# A minibinder for the copper chaperone PCu(A)C

Our starting design is an 86-residue minibinder that lies against its target, the Neisseriaceae copper chaperone PCu(A)C, mainly through helices 1 and 3. Every structure and outcome here is a model's prediction, untested by experiment.

Target: MKKTVFTLAAALLCNMAMAQGIETSEVYARPTVEGMHASGVFLNFNNTDKQNDKLIGAEVDAKLATAQIHNHINENGVMKMREVKGGVDLPAGQTQAFKPGSYHIMLMNLQKTLKVGDTFPLTLKFERNKPQTVTVTVKEMGHMAGHQHGKHEHKH

Starting binder: MLRIKFDPDNPWSYLTEAVRKLRGDGVRREGDEIVIPLSSDPEEREKIYKELREPLKEVLREKYKNVPDAVVDSIVSELRGIVDKL

Here is the predicted structure of the unmutated complex.
């Protein structure tokens, strides 16, 4: 009896703790070498709310870099990165991917070399939800094992 | 063909533009720029991205020391994302 009640209560508490509105996953940054002054951060946003939200800001320690939300845009046959000043929609019940060639968080004026395995905090600001701080891991591009973007992604 | 010009201080801040059809079917380097074929065939695009690695390494080695494969692969991955949208 008591064990059954405890199990149900624990399950409910875990579900409530997991339901934080905007969930993030696969948070990583591109590695760099000394002398490179920019990198990118990629992740997924899963909006578990019943209301739309919007990513309106991203920050890292100012001693590390300046962060901006960017996208790749085609301007009459010329591809270029552009800051997304109006924020990025996070539709209710959907996942918005930030991935190479699409939306990403640009790190500018990078003050430290990012080596594979390094970590740093990133603070994400939303229109509706409270800000979140997530851990970014610097890792090699191209997901391995169990990842597939429809084909073998690690062909080289 | 796409012509890719890298900022030598920030190789992820680059400009690409379509150029007129050039002779040859492969990726090639022209000074500090790289020219790649455009293709709608996914298998041909994968071959192009594989061919891109060595010219990209060469451009990067002229500016930076000890460029790891992970850095080269991250740039190729970003270019893949852009080209696949064209």
């Amino acid at each position: 009896m008591k064990k059954t009640v405890f199990t149900l209560a624990a399950a409910l508490l875990c579900n409530m703790a997991m339901a934080q509105g905007i969930e993030t996953s696969e948070v990583y940054a591109r590695p760099t070498v000394e002398g490179m002054h920019a990198s990118g951060v990629f992740l997924n946003f899963n909006n578990t709310d019943k209301q739309n939200d919007k990513l309106i800001g991203a920050e890292v320690d100012a001693k590390l870099a300046t962060a901006q939300i960017h996208n790749h845009i085609n301007e009459n046959g010329v591809m270029k990165m552009r800051e997304v000043k109006g924020g990025v929609d996070l539709p209710a019940g959907q996942t918005q991917a930030f991935k190479p060639g699409s939306y990403h968080i640009m790190l500018m004026n990078l003050q430290k070399t990012l080596k594979v395995g390094d970590t740093f905090p990133l603070t994400l600001k939303f229109e509706r939800n409270k800000p979140q701080t997530v851990t970014v891991t610097v890792k090699e591009m191209g997901h391995m094992a169990g990842h597939q973007h429809g084909k073998h992604e690690h062909k080289h | 063909m796409l012509r890719i010009k890298f900022d030598p201080d920030n190789p992820w801040s680059y400009l690409t533009e379509a150029v007129r059809k050039l002779r040859g079917d492969g990726v090639r380097r022209e000074g500090d720029e790289i020219v790649i074929p455009l293709s709608s065939d996914p298998e041909e695009r994968e071959k192009i991205y594989k061919e891109l690695r060595e010219p990209l390494k060469e451009v990067l080695r002229e500016k930076y020391k000890n460029v790891p494969d992970a850095v080269v692969d991250s740039i190729v991955s970003e270019l893949r994302g852009i080209v696949d949208k064209l």

The binder's Trp12, Tyr64, Pro68 and Val71 cover the target loop from Arg30 to Met36. Further along helix 3, Glu78 hydrogen-bonds to the target's His72, and Ile82 rests on His72 and Met79. Each mutant is compared with the baseline, our best design so far.

## A70N

Upon A70N, the complex is predicted to form about as readily. Ala70 on helix 3 touches the target's Glu140, and the asparagine amide adds a hydrogen bond to it, without evident benefit. We keep the baseline.

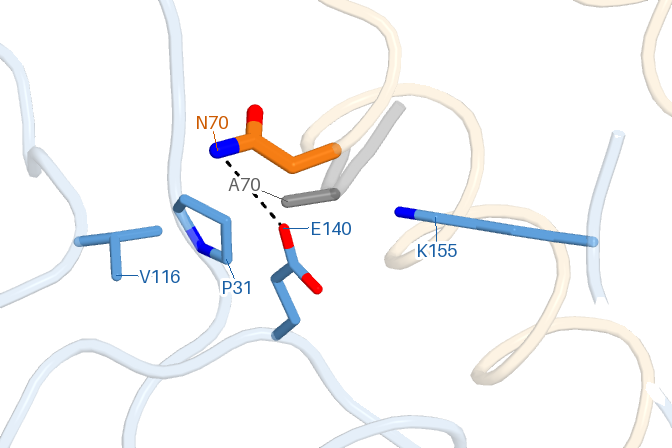
A70N near the target's Glu140, with the old side chain gray, the new one orange and target residues blue. Dashes in these pictures mark polar contacts in a single prediction; the description keeps to bonds found in a majority of the models.

## P42K + K85L

For P42K + K85L, the computed verdict is an impaired binder. Position 42, on helix 2, has no lasting target contact either way. On helix 3, Leu85 lies against the target's Gly101 and Ser102 but cannot supply lysine's hydrogen bond to the Gly101 backbone, a possible cost. We drop both.

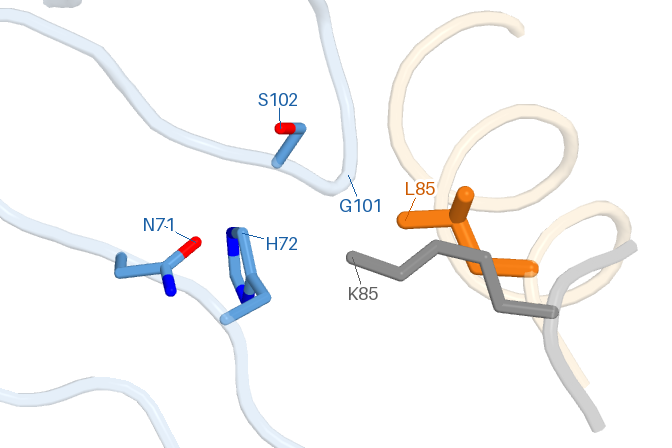
K85L beside the target's Gly101 and Ser102.

## P11L + P68I

The binding prediction for P11L + P68I is a large loss. The prolines, in helix 1 and a loop, touch the target's Met36 and Val33 respectively. Without them, no reliable placement emerges, perhaps because their rigidity shapes the binder. Neither substitution stays.

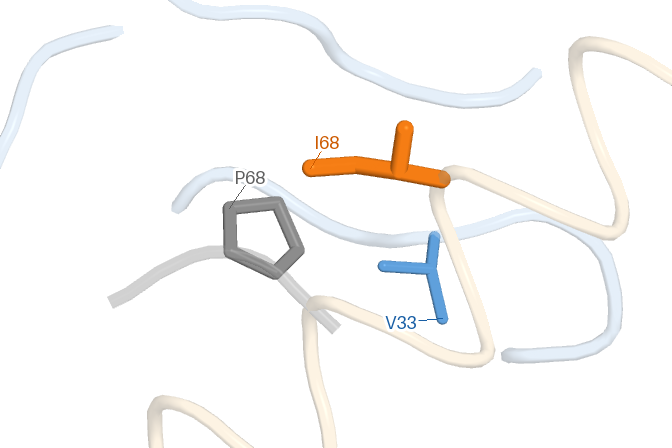
P68I near the target's Val33, with the mutant laid onto the earlier pose.

## S77D + E78F + G81A + I82V

Under S77D + E78F + G81A + I82V, predicted affinity goes down. Helix 3 now puts Asp77 near the target's like-charged Glu140, and Phe78 gives up the hydrogen bond to His72. Ala81 meets Pro100, Val82 loses His72, and the binder shifts. Repulsion and lost bonding may both contribute, and the baseline stands.

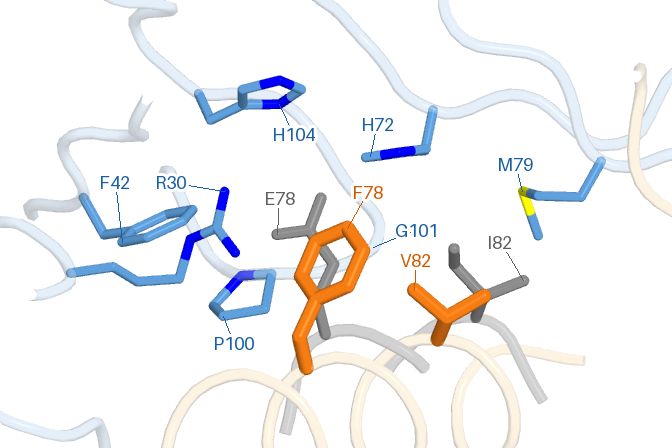
E78F and I82V near the target's His72, Met79 and Pro100.

## I4V + K5E + S77V

With I4V + K5E + S77V, modelled affinity appears higher than the baseline's. The binder repositions, and strand 1 engages. Glu5, unlike the largely idle lysine, forms a salt bridge with the target's Arg82, touches Lys80 and pairs backbones with Met79. Charge matching plausibly helps, although Val4 also grazes the target and Val77 adds Pro100 to its Met141 contact. All three enter the baseline.

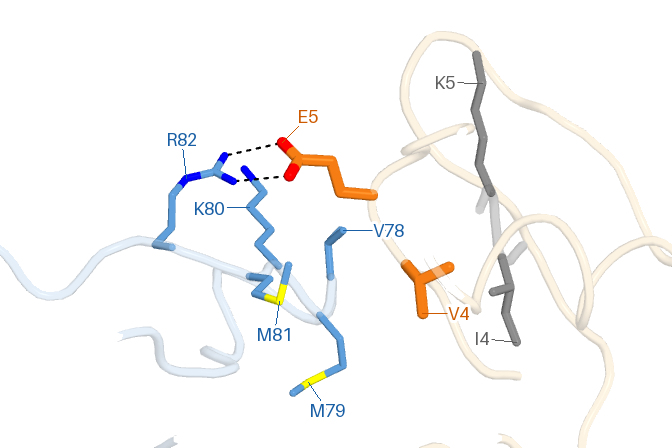
K5E and I4V along the target's Val78 to Arg82, with the old binder laid onto the new pose.

## L60N + N66A + S74F + I82L

Upon L60N + N66A + S74F + I82L, the modelled complex forms far less readily. Positions 60 and 66 remain peripheral. On helix 3, Phe74 reaches beyond serine's partners to the target's Tyr28, Pro31 and Phe42, while Leu82 loses Met79. The ring may crowd the site, or Asn60 may unsettle helix 2. We discard the set.

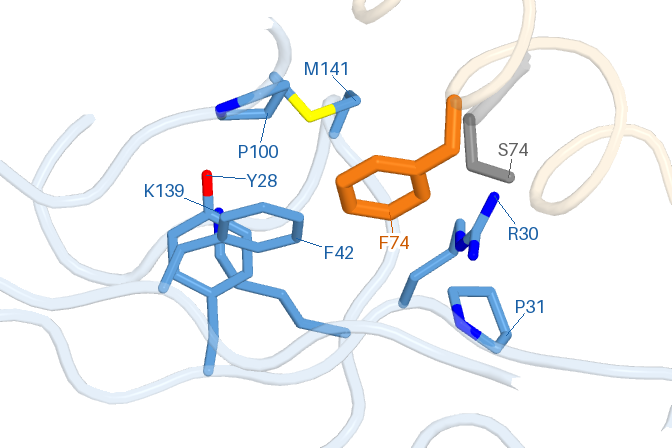
S74F among the target's Tyr28, Arg30, Pro31 and Phe42.

## L86A

For L86A, the predicted verdict is an improved binder. The smaller terminal residue still touches the target's Met79, and neighbouring Lys85 now reaches His72 and Met79. Trimming leucine may make room for it. We carry Ala86 forward.

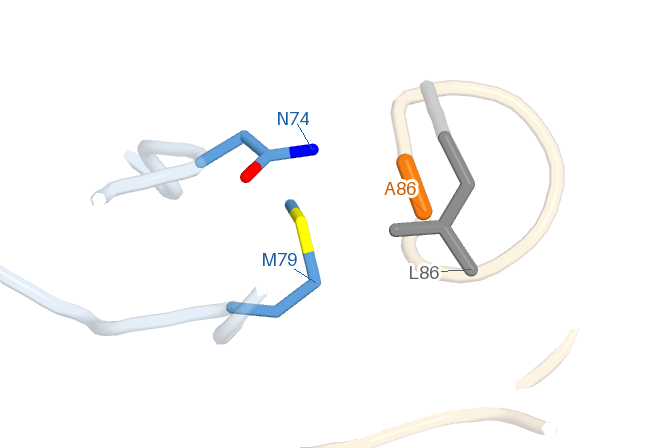
L86A beside the target's Asn74 and Met79.

## F6D + W12Y + A70N + D73N

The computed call for F6D + W12Y + A70N + D73N is a gain. In the current pose, Trp12 only brushes the target's His72. Tyrosine, smaller and bearing a hydroxyl, hydrogen-bonds to His72 and the Lys80 backbone and fits against Met79 and Met81. Asn73 gains a hydrogen bond to Glu140, Asn70 adds Val116, and loop position 6 stays out of contact. We cannot divide the credit, and all four go forward.

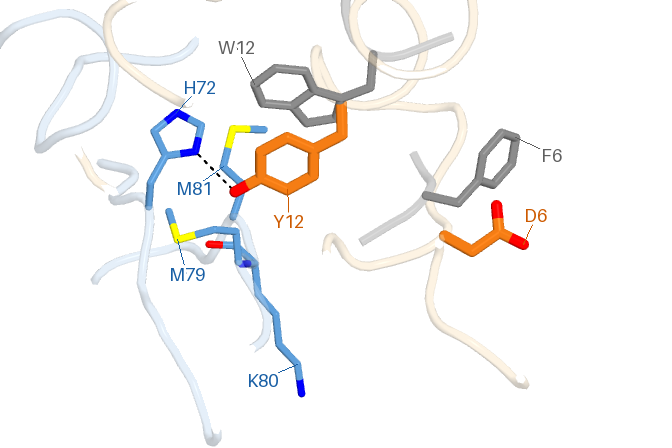
W12Y and F6D, with the target's His72, Met79, Lys80 and Met81.

## Y64M + P68W + V71N + E78I

Under Y64M + P68W + V71N + E78I, expected affinity falls sharply. The binder's Tyr64, Pro68 and Val71 cover the target's Val33 region, and Glu78 now forms a salt bridge with Arg30. With that fitted surface and charge replaced together, the model finds no dependable pose. The baseline stays.

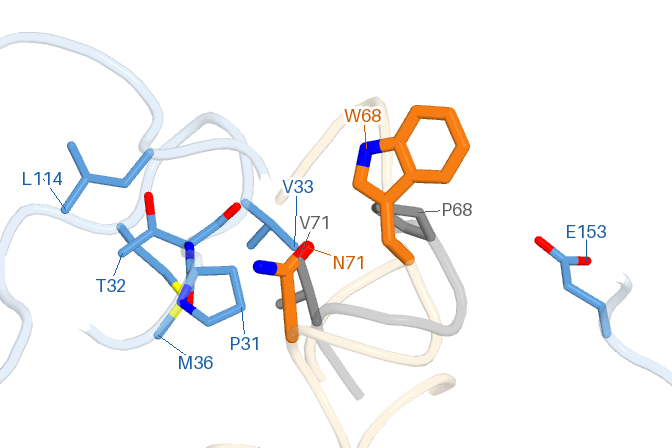
V71N and P68W near the target's Pro31, Val33 and Met36.

## Y64S + S74W + K85H

With Y64S + S74W + K85H, predicted affinity looks far lower. Little Ser64 loses the target's Gly35 and Met36. Trp74 touches more residues but exchanges serine's hydrogen bond to the Met141 backbone for one to Lys139, and His85 adds Ser102. Uncovering the loop and adding bulk may both hurt. We keep none.

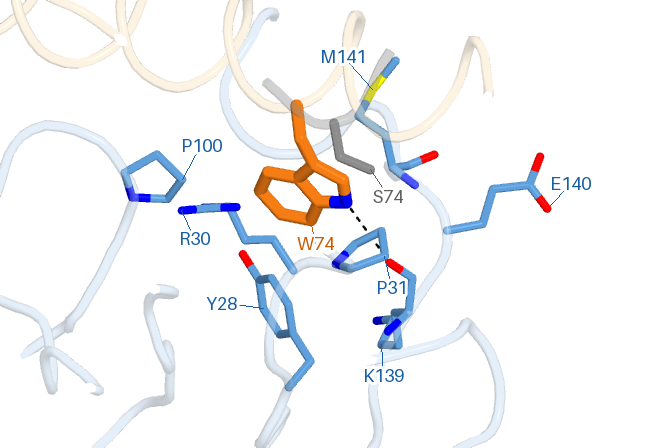
S74W among the target's Tyr28, Arg30, Lys139 and Met141.

## V67F

Upon V67F, the complex is expected to form less readily. Valine in this binder loop only skims the target's Val33, whereas phenylalanine presses on Val33 and Met36. The added hydrophobic contact does not explain the loss. Val67 stays.

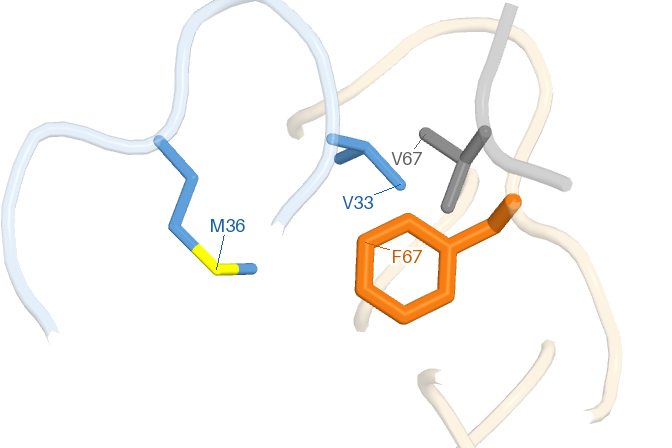
V67F beside the target's Val33 and Met36.

## P11E + N73E + S74Y + K85M

For P11E + N73E + S74Y + K85M, the modelled verdict is a severely impaired binder. Glu11 loosens from the target's Met81, and Met85 makes only glancing contacts. Glu73 loses the hydrogen bond to Glu140, as we might expect between two acids. Tyr74 keeps the Met141 hydrogen bond and adds contacts, so any harm there may come from size. We retain the baseline.

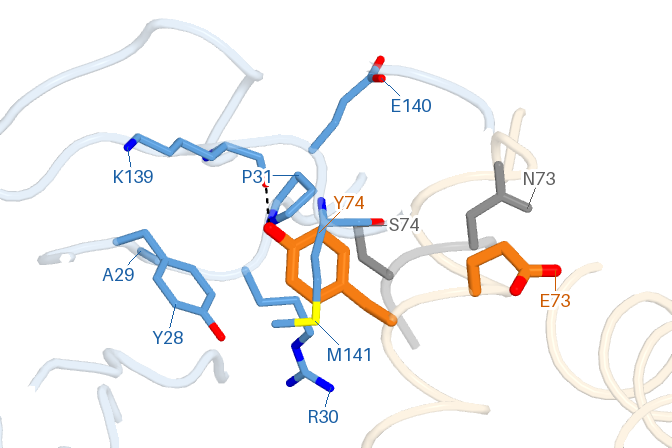
S74Y and N73E near the target's Arg30, Glu140 and Met141.

## N10P + E33T

The binding prediction for N10P + E33T is a gain. Pro10 touches the target's Met81 more lightly than asparagine does, and position 33, on strand 3, still meets Val78. Contacts offer no clear explanation, though proline may stiffen the loop before helix 1. Both join the baseline.

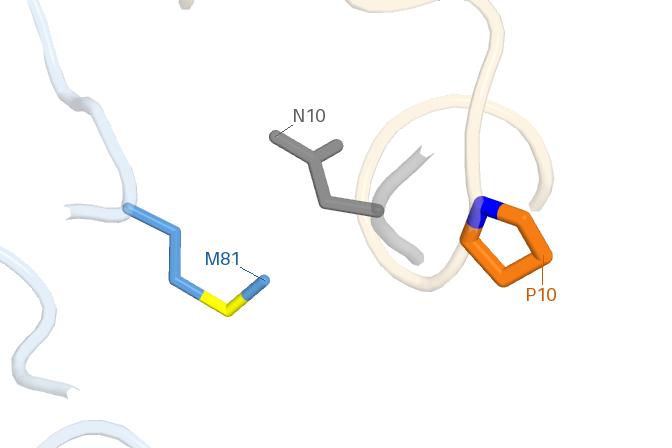
N10P beside the target's Met81.

## R3Y + G81I

Under R3Y + G81I, computed affinity drops steeply. Tyr3 preserves strand 1's contacts with the target's Val78 and Met79. Ile81 bears on Pro100, which glycine scarcely reaches, and may wedge helix 3 aside. The pose moves, Tyr12 loses its hydrogen bond to the target's Lys80, and we drop both substitutions.

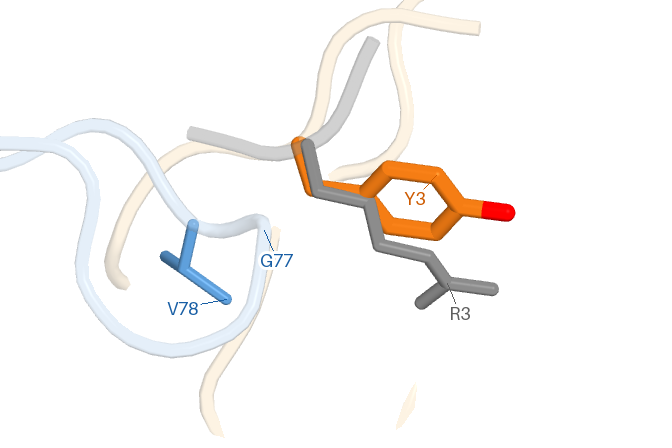
R3Y beside the target's Gly77 and Val78.

## R3F + E5G + Y64L + K85R

With R3F + E5G + Y64L + K85R, modelled affinity seems much lower. Phe3 and Gly5 lose their backbone pairing with the target's Met79, and the Arg82 salt bridge disappears. Leu64 keeps tyrosine's partners, while Arg85 moves from His72 to Gly101 as the binder shifts. Strand 1 letting go is a likely cause. The baseline holds.

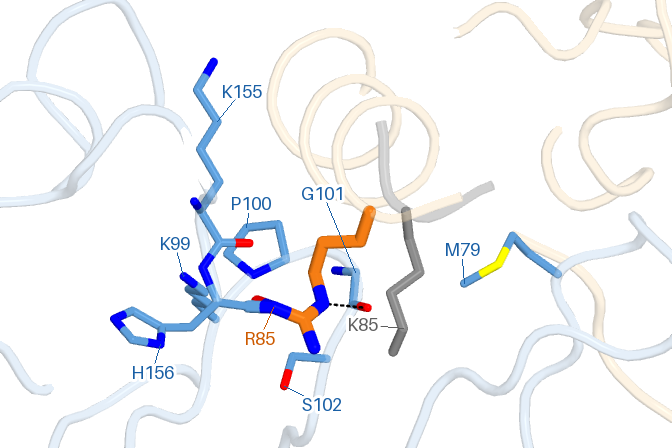
K85R near the target's Gly101 and Ser102.

## What this target wants

Our best design carries I4V + K5E + F6D + N10P + W12Y + E33T + A70N + D73N + S77V + L86A. It is predicted to bind far better than the start, with a confidently modelled interface.

Final binder: MLRVEDDPDPPYSYLTEAVRKLRGDGVRREGDTIVIPLSSDPEEREKIYKELREPLKEVLREKYKNVPDNVVNSIVVELRGIVDKA

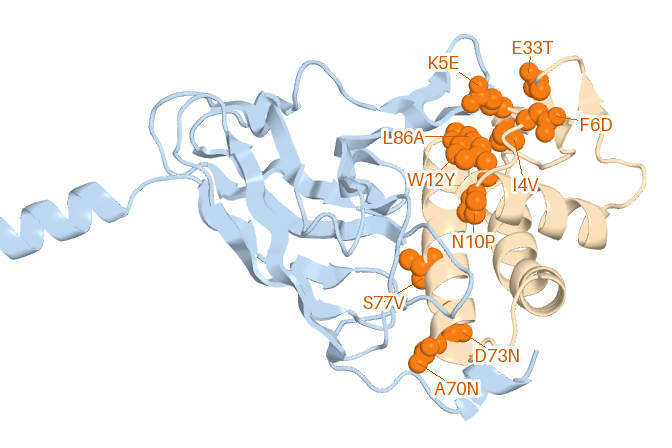
The final complex, with the target pale blue, the binder pale orange and side chains that differ from the start as orange spheres.

The predictions favor a binder whose Arg3 and Glu5 pair backbones with the target's Met79, with the acid facing Arg82 and Tyr12 hydrogen-bonding to His72 and Lys80. They favor a snug, largely nonpolar cover for the target's Val33 loop, supplied by Tyr64, Pro68 and Val71. Along helix 3, they favor neutral Asn73 beside the target's Glu140, nonpolar Val77 on Met141, acidic Glu78 opposite Arg30, and Ile82 and Lys85 at His72, followed by a small Ala86.

They disfavor aromatic rings at binder positions 67 and 74, enlarging Gly81, acids near the target's Glu140, and replacing Pro11 or Pro68. Only V67F isolates one of these warnings, so the rest remain inferences from combined substitutions.